Q: What is the starting design, and how does it sit on its target?

A: It is a 92-residue minibinder against peptidase S51 from Cordyceps. All structures and effects described here come from prediction and may not reflect real binding.

Target: MPSTRWLGTKEWITRSLARFGAFSSISLGFSGPDFGLGNADVVAIPGGNTFRLLHHLREHDLLRALRVFLDQGGRIYGGSAGALVLGASIAIADSSVGGQDDNIVGDLLVDMQGLDALRGCVAYPHFEQGVDRFEGHCHRWSQEHGVTVIGIPETCGVQFDPSGCALNAGPSPAYVFTSDGRRTV

Starting binder: MSMFEKIAEALLNGARVVILADAKEAAKEQFNLTDEEYEEYEKQMEEEFEKSKDKKMNLSQFLFLQALKPILEKLDEKGIPYDVDPRGLDDE

Predicted structure:
Amino acid sequence: MPSTRWLGTKEWITRSLARFGAFSSISLGFSGPDFGLGNADVVAIPGGNTFRLLHHLREHDLLRALRVFLDQGGRIYGGSAGALVLGASIAIADSSVGGQDDNIVGDLLVDMQGLDALRGCVAYPHFEQGVDRFEGHCHRWSQEHGVTVIGIPETCGVQFDPSGCALNAGPSPAYVFTSDGRRTV
Amino acid sequence: MSMFEKIAEALLNGARVVILADAKEAAKEQFNLTDEEYEEYEKQMEEEFEKSKDKKMNLSQFLFLQALKPILEKLDEKGIPYDVDPRGLDDE
């Protein structure tokens, strides 16, 4: 049932609706002006190449649409590249400056500003505490650009509520880098 | 908790979820694949896609739905209804 059925999900969904009064939905991918955001409670932005992801978001005018969605009380989950694009800038991710992604879109993406939904912070996912290249890159980036960098291990989630508070969703700490040094949250 | 576990949790609570992703990159994250592992995964999925008789979707949509498979299986186990709109990421 599970593996075969999910290739033909319309049939499963029709049968399941007969069992429940409420209806949950998933909308997938980037689709024209009708992205489904008007009817969504949650937007999830998984990983991938960070530069290609931001390029797609700009090409579809989704940064503006996502800002409206947040302002209306929507919730956004971002993971890996999705976390980077929620921050102030994705430039920290560039492999040419010590990040983990190649800029495979080149000159098609000039403005590295993300959604900036993390109160001016820059996210650095896949952070490993005690690994010199990650610690050093986050520290130097924070000092050189005058921004707060949040290193987020794979075992950690960080939530930003409407008041702007960063909340640790555990189980591991996240690591905040400022010009004053590193702290945990 | 992975991104897809958070999506599953939201869906189990009756949330309407929109996923904005490149299908190939979403699969790499979901299954924690290196570039080399992804190339083998993609070749496998292309073979499965060509064997499929369901022509309602393109390859990119098929790849993305494969990455969602563990979530959809859990929803099926719990009897939670969902609607998947596989409108294409890109028609590549």

The binder's first strand, including Arg16 to Leu20, pairs its backbone with two target strands, around Ser27 and Val42. Its second strand, at Asp83 and Asp85, pairs with target Ser24 to Leu28. Binder Met3 rests near target Pro46 and Tyr77, and binder Asp22 forms a salt bridge with target Arg52. Each candidate is compared with the reference, the best design so far.

Q: Are A15E and A21G predicted to weaken or strengthen the association?

A: They strengthen it in the prediction, and this candidate becomes the reference. On the first strand, binder Ala15 only grazes the target, whereas Glu15 lies against target Asp41 and forms a salt bridge with Arg75. In the following loop, Gly21 gives up most of the alanine's contact with target Pro46. The new charge pair is a plausible cause, though neither mutation is tested alone.

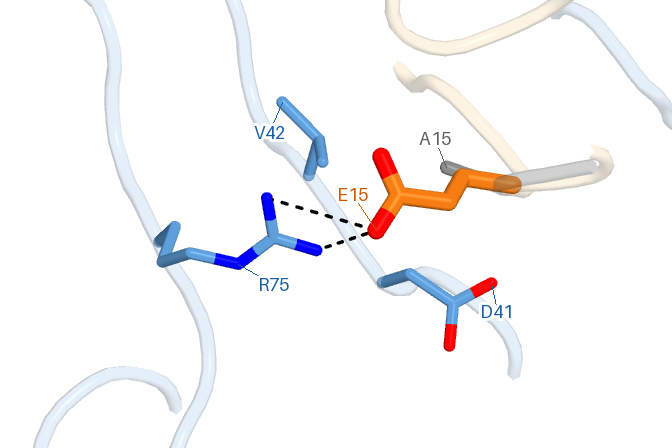
A15E beside target Asp41, Val42 and Arg75, with the old side chain gray, the new one orange and target residues blue. The close-ups each come from a single predicted structure, whose polar contacts are dashed; a bond that most other predictions lack is treated as absent in the text.

Q: Is the candidate with V18S and L68K predicted to improve on the reference?

A: No, it is a large step backward, with no reliable placement on the target. In the reference, binder Val18 touches target Ser27 and Ala40 while its backbone bonds to Val42 and Ala44. Binder Leu68, in the fourth helix, brushes target Leu28. Serine favors strands less than valine does, and both mutations remove hydrophobic surface, which may explain the loss.

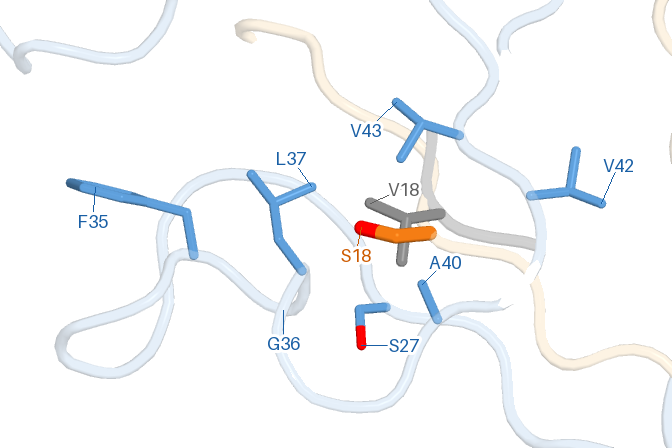
V18S with target Ser27, Leu37, Ala40 and Val42.

Q: Should the pairing of M3L and E15D be avoided?

A: Yes, predicted binding drops sharply, and the binder's position becomes uncertain. Binder Met3, in the first helix, covers target Ala44 to Pro46, Tyr77 and Gly78. Leucine keeps that hydrophobic character, while Asp15 is shorter than glutamate and a poorer strand former, so it may miss target Arg75 and unsettle the strand. The two effects cannot be separated here.

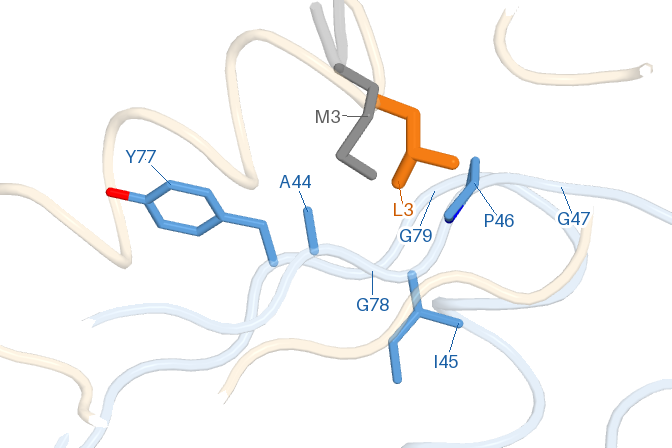
M3L laid onto the earlier pose, near target Ala44, Pro46 and Tyr77.

Q: Tighter or looser predicted binding after A10V and V84Q?

A: Much looser, with no dependable arrangement of the complex. Binder Ala10, in the first helix, just reaches target Val42, and binder Val84, in the second strand, rests against target Leu28. Valine may crowd the first site, or polar glutamine may suit the second poorly.

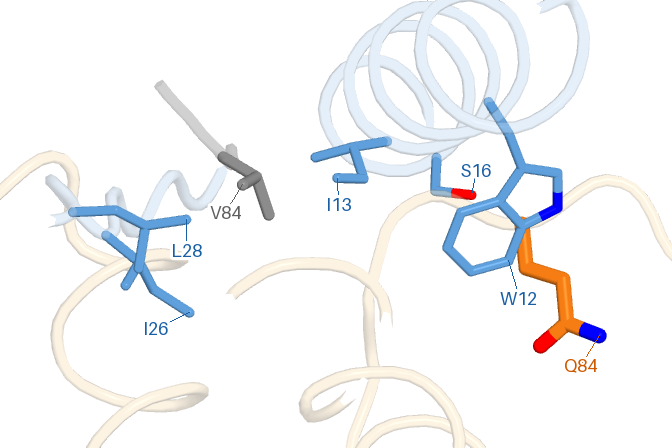
V84Q laid onto the earlier pose, near target Ile26 and Leu28.

Q: Is the candidate with D76N and V84P expected to outperform the reference?

A: No, it underperforms. Binder Asp76, in the fourth helix, touches target Trp12, and Val84 touches target Leu28, but neither replacement holds a contact. The binder moves, losing backbone hydrogen bonds from its Val17 and Ile19 to target Ser27, and from its Asp83 to target Ile26. Proline lacks an amide hydrogen and distorts strands, so it is the likelier cause.

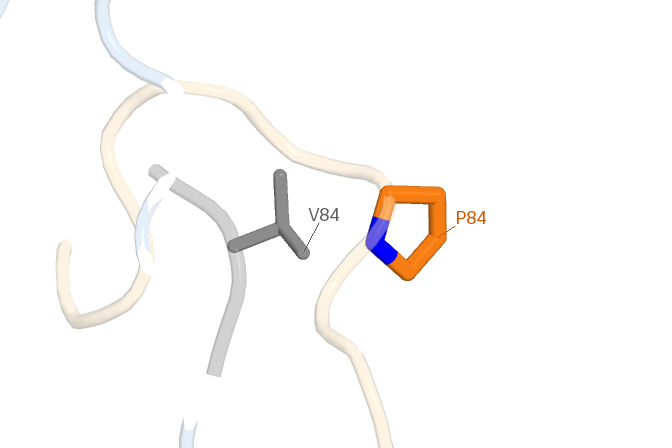
V84P, with the old binder laid onto the new pose and no target residue close enough to draw.

Q: Do V18I, L20E, F62L and P81E together weaken or strengthen the predicted association?

A: They weaken it greatly, leaving no trustworthy pose. Binder Leu20 sits among target Phe30, Phe35 and Val43, a hydrophobic setting where a glutamate would be costly to bury. That is a reasonable suspect, but Ile18 also adds bulk to the paired strand. The other mutations replace binder Phe62, which skims target Trp6, and Pro81, which meets target Leu17 and Phe20.

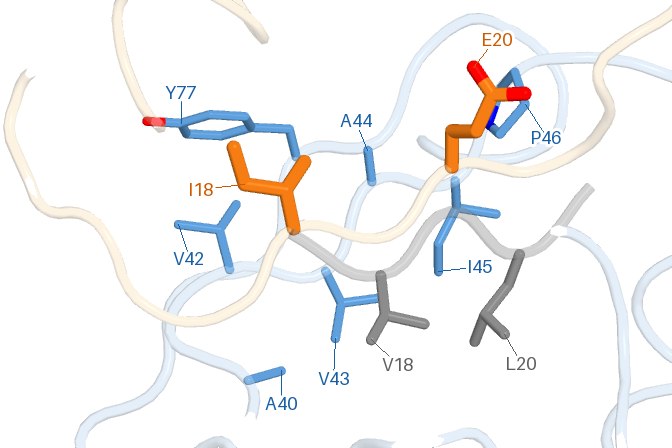
L20E and V18I laid onto the earlier pose, near target Ala40, Val42, Val43 and Ala44.

Q: Do D22S, E25D, L68V and Y82D make a predicted improvement?

A: No, they are a major step backward, and the binder cannot be placed with confidence. Ser22 lacks the charge that pairs binder Asp22 with target Arg52. Asp25 shortens a second-helix side chain lying against target Gly48, and Val68 shortens one near target Leu28. Asp82 puts a charge where the binder's tyrosine meets target Trp12 and Ile13. Any of these could contribute.

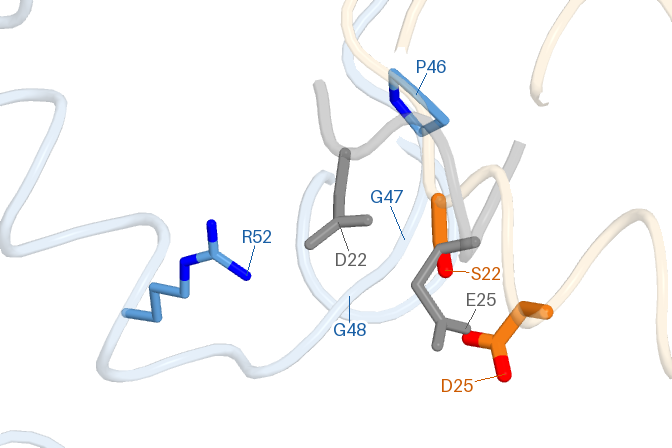
E25D and D22S laid onto the earlier pose, near target Gly48 and Arg52.

Q: Should A8L with I19V be avoided?

A: No, the pair boosts predicted binding and is carried into the new reference. Binder position 8, in the first helix, has no lasting target contact as alanine or leucine. Val19 keeps the isoleucine's contacts with target Ile26 and Pro46 and its backbone bond to Ser27. The binder resettles, and its Glu29 gains a hydrogen bond to the backbone of target Gly47. The mutated residues' own contacts do not explain the gain.

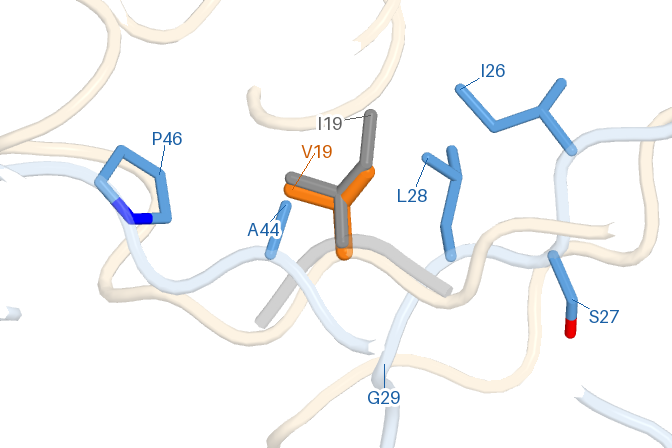
I19V with target Ile26, Ser27 and Pro46.

Q: Is binding modelled as tighter or looser after K6L and D22E?

A: Tighter, so both mutations join the reference. Binder Leu6, like the lysine before it, lies against target Tyr77, where a nonpolar side chain may fit well. Glu22 keeps the salt bridge to target Arg52 and adds a hydrogen bond to His56, probably through its longer reach. As the binder adjusts, its Gly88 gains backbone pairing with target Leu28, while its Glu29 loses the bond to target Gly47.

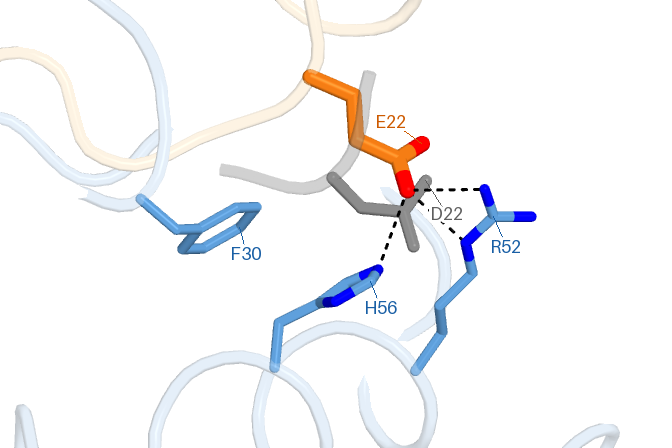
D22E with target Phe30, Arg52 and His56.

Q: Does the candidate with M3F, E15A, E22D and L89F outperform the reference in the prediction?

A: No, it underperforms. Binder Phe3 gains target Ile45 but loses Tyr77 and Gly78, and in the final loop Phe89 trades target Leu28 and Gly29 for Phe30. Ala15 loses the salt bridge to target Arg75, though it finds Phe20 and the Ser25 backbone. Asp22 keeps target Arg52 but loses His56. This is consistent with both glutamates being useful, without isolating either.

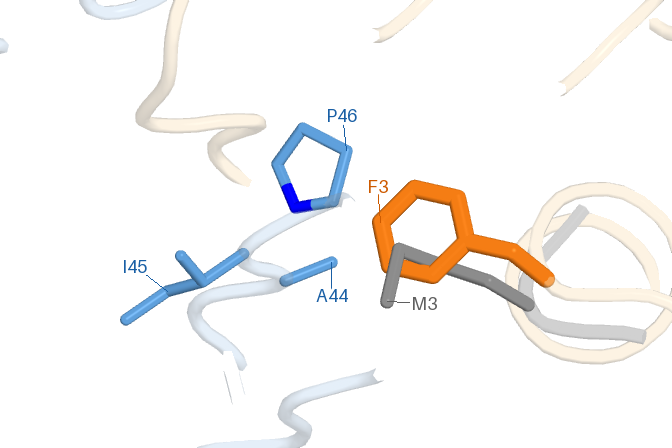
M3F near target Ala44, Ile45 and Pro46, with the old binder laid onto the new pose.

Q: Would A10G and P86L be expected to weaken or strengthen the association?

A: They are expected to weaken it considerably. Binder Leu86, just past the second strand, touches target Leu28 more fully than the proline does, while Gly10 loses the alanine's faint contact with target Val42. The binder shifts and gains some contacts, but its Val19 leaves target Ile26 and its Glu22 no longer bonds to target His56. Glycine may destabilize the first helix.

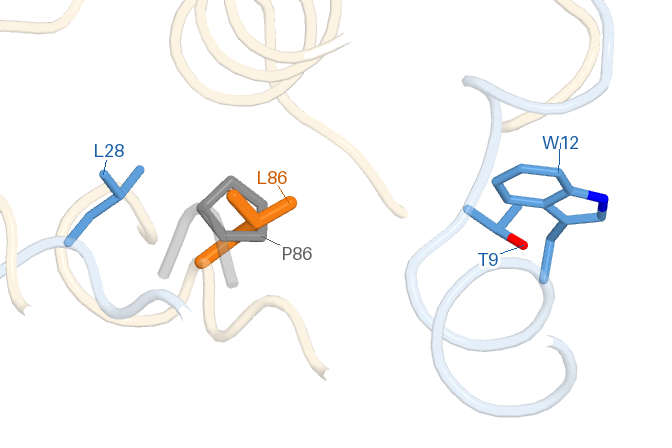
P86L with target Thr9, Trp12 and Leu28.

Q: Is the D76Y and D90R candidate a predicted improvement?

A: No, it is a long step backward. Neither binder aspartate has a stable target contact in the reference. Tyr76 makes none either, and Arg90 merely brushes target Ser31. The binder moves, separating its Tyr82 from target Ser24 and breaking its Glu22 bond to target His56. Contacts at the mutated sites do not account for so large a loss.

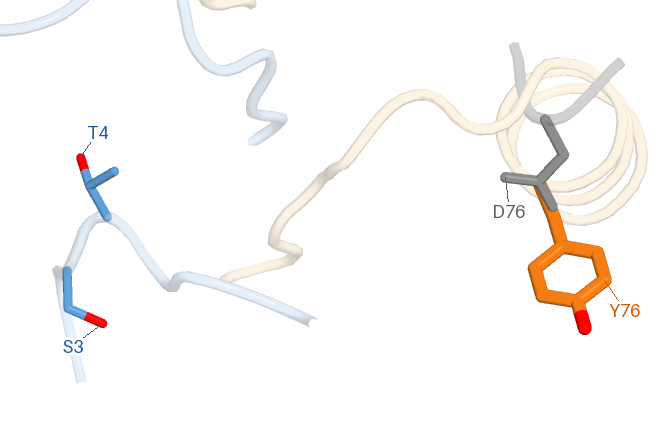
D76Y with target Ser3 and Thr4.

Q: Should E25Y with P81T be avoided?

A: Yes, predicted binding falls steeply. Binder Glu25 lies along target Gly47 and Gly48, whereas tyrosine keeps only Gly48. Thr81 retains just a trace of the proline's contact with target Phe23. Binder Tyr82, Val84 and Gly88 also lose their target contacts, so replacing the rigid proline may loosen the region around the second strand.

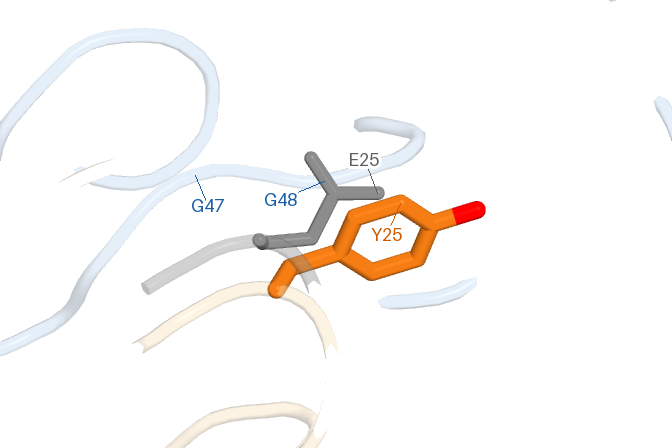
E25Y with target Gly47 and Gly48.

Q: Tighter or looser predicted binding after M3L, F64K, K78A and P86V?

A: Tighter, and this candidate becomes the reference. Binder Leu3 keeps target Ala44, Pro46 and Tyr77 but drops Gly78, so leucine is tolerated here despite the earlier loss alongside E15D. In the fourth helix, Lys64 meets target Leu28 as phenylalanine does, presumably through its hydrocarbon stem, and position 78 stays clear of the target. Val86, like the proline, only grazes target Leu28.

Binder Gly21 gains backbone pairing with target Gly29, and binder Ala26 reaches target Leu28, while binder Gly88 and Leu89 let go of that leucine. The benefit may come from this rearrangement, but no single mutation can be credited.

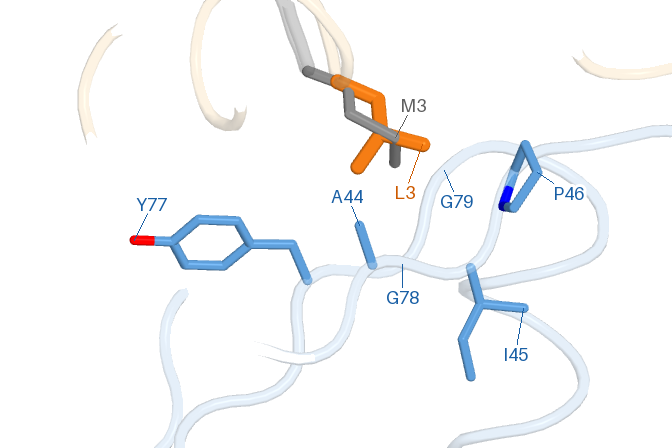
M3L with target Ala44, Pro46, Tyr77 and Gly78.

Q: Are E22M and K64I predicted to outperform the reference?

A: No, they underperform badly. Binder Met22 still touches target Arg52 and His56, but it makes neither the glutamate's salt bridge nor its hydrogen bond. Ile64 keeps only slight contact with target Leu28. The binder is displaced, and the pairing of its Gly21 with target Gly29 disappears. Losing the acid beside these polar target residues probably contributes.

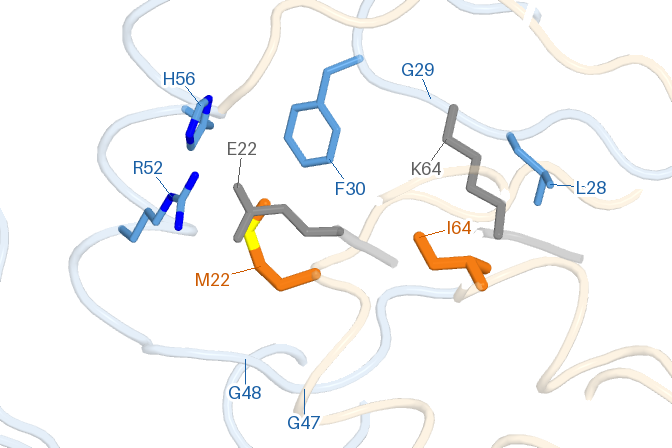
E22M and K64I with target Leu28, Arg52 and His56.

Q: Which design is best overall?

A: The candidate that adds M3L, F64K, K78A and P86V, while carrying A15E, A21G, A8L, I19V, K6L and D22E. It is predicted to bind far better than the start, with a confidently modelled interface.

Final binder: MSLFELILEALLNGERVVVLGEAKEAAKEQFNLTDEEYEEYEKQMEEEFEKSKDKKMNLSQFLKLQALKPILEKLDEAGIPYDVDVRGLDDE

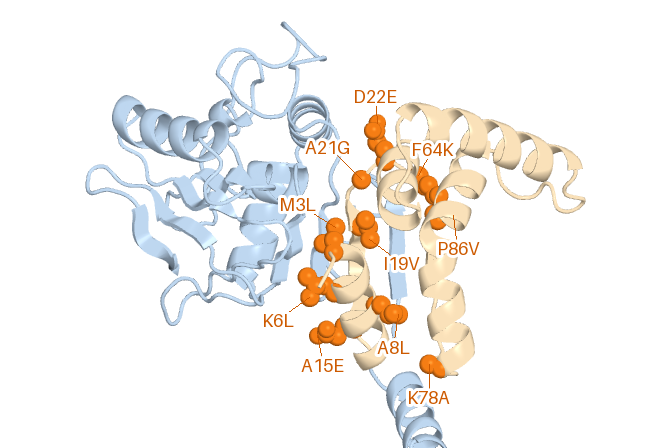
The final complex, with the target pale blue, the binder pale orange and side chains that differ from the start as orange spheres.

Q: What does this target want from a binder?

A: The predictions favor intact backbone pairing through binder positions 15 to 21, 83 and 85, with valines at 17 to 19 and 84. They favor hydrophobic Leu20 against target Phe30, Val43, Leu62 and Leu66, and aliphatic side chains at binder positions 3, 6 and 7 over target Ala44, Pro46 and Tyr77. They also favor binder glutamates at 15, facing target Arg75, at 22, reaching target Arg52 and His56, and at 25, beside target Gly48 and Arg52.

They disfavor proline in the second strand, glycine at binder position 10, polar replacements at 18, 20 or 84, and shortening or neutralizing those glutamates. Because every candidate combines mutations, these preferences remain inferences.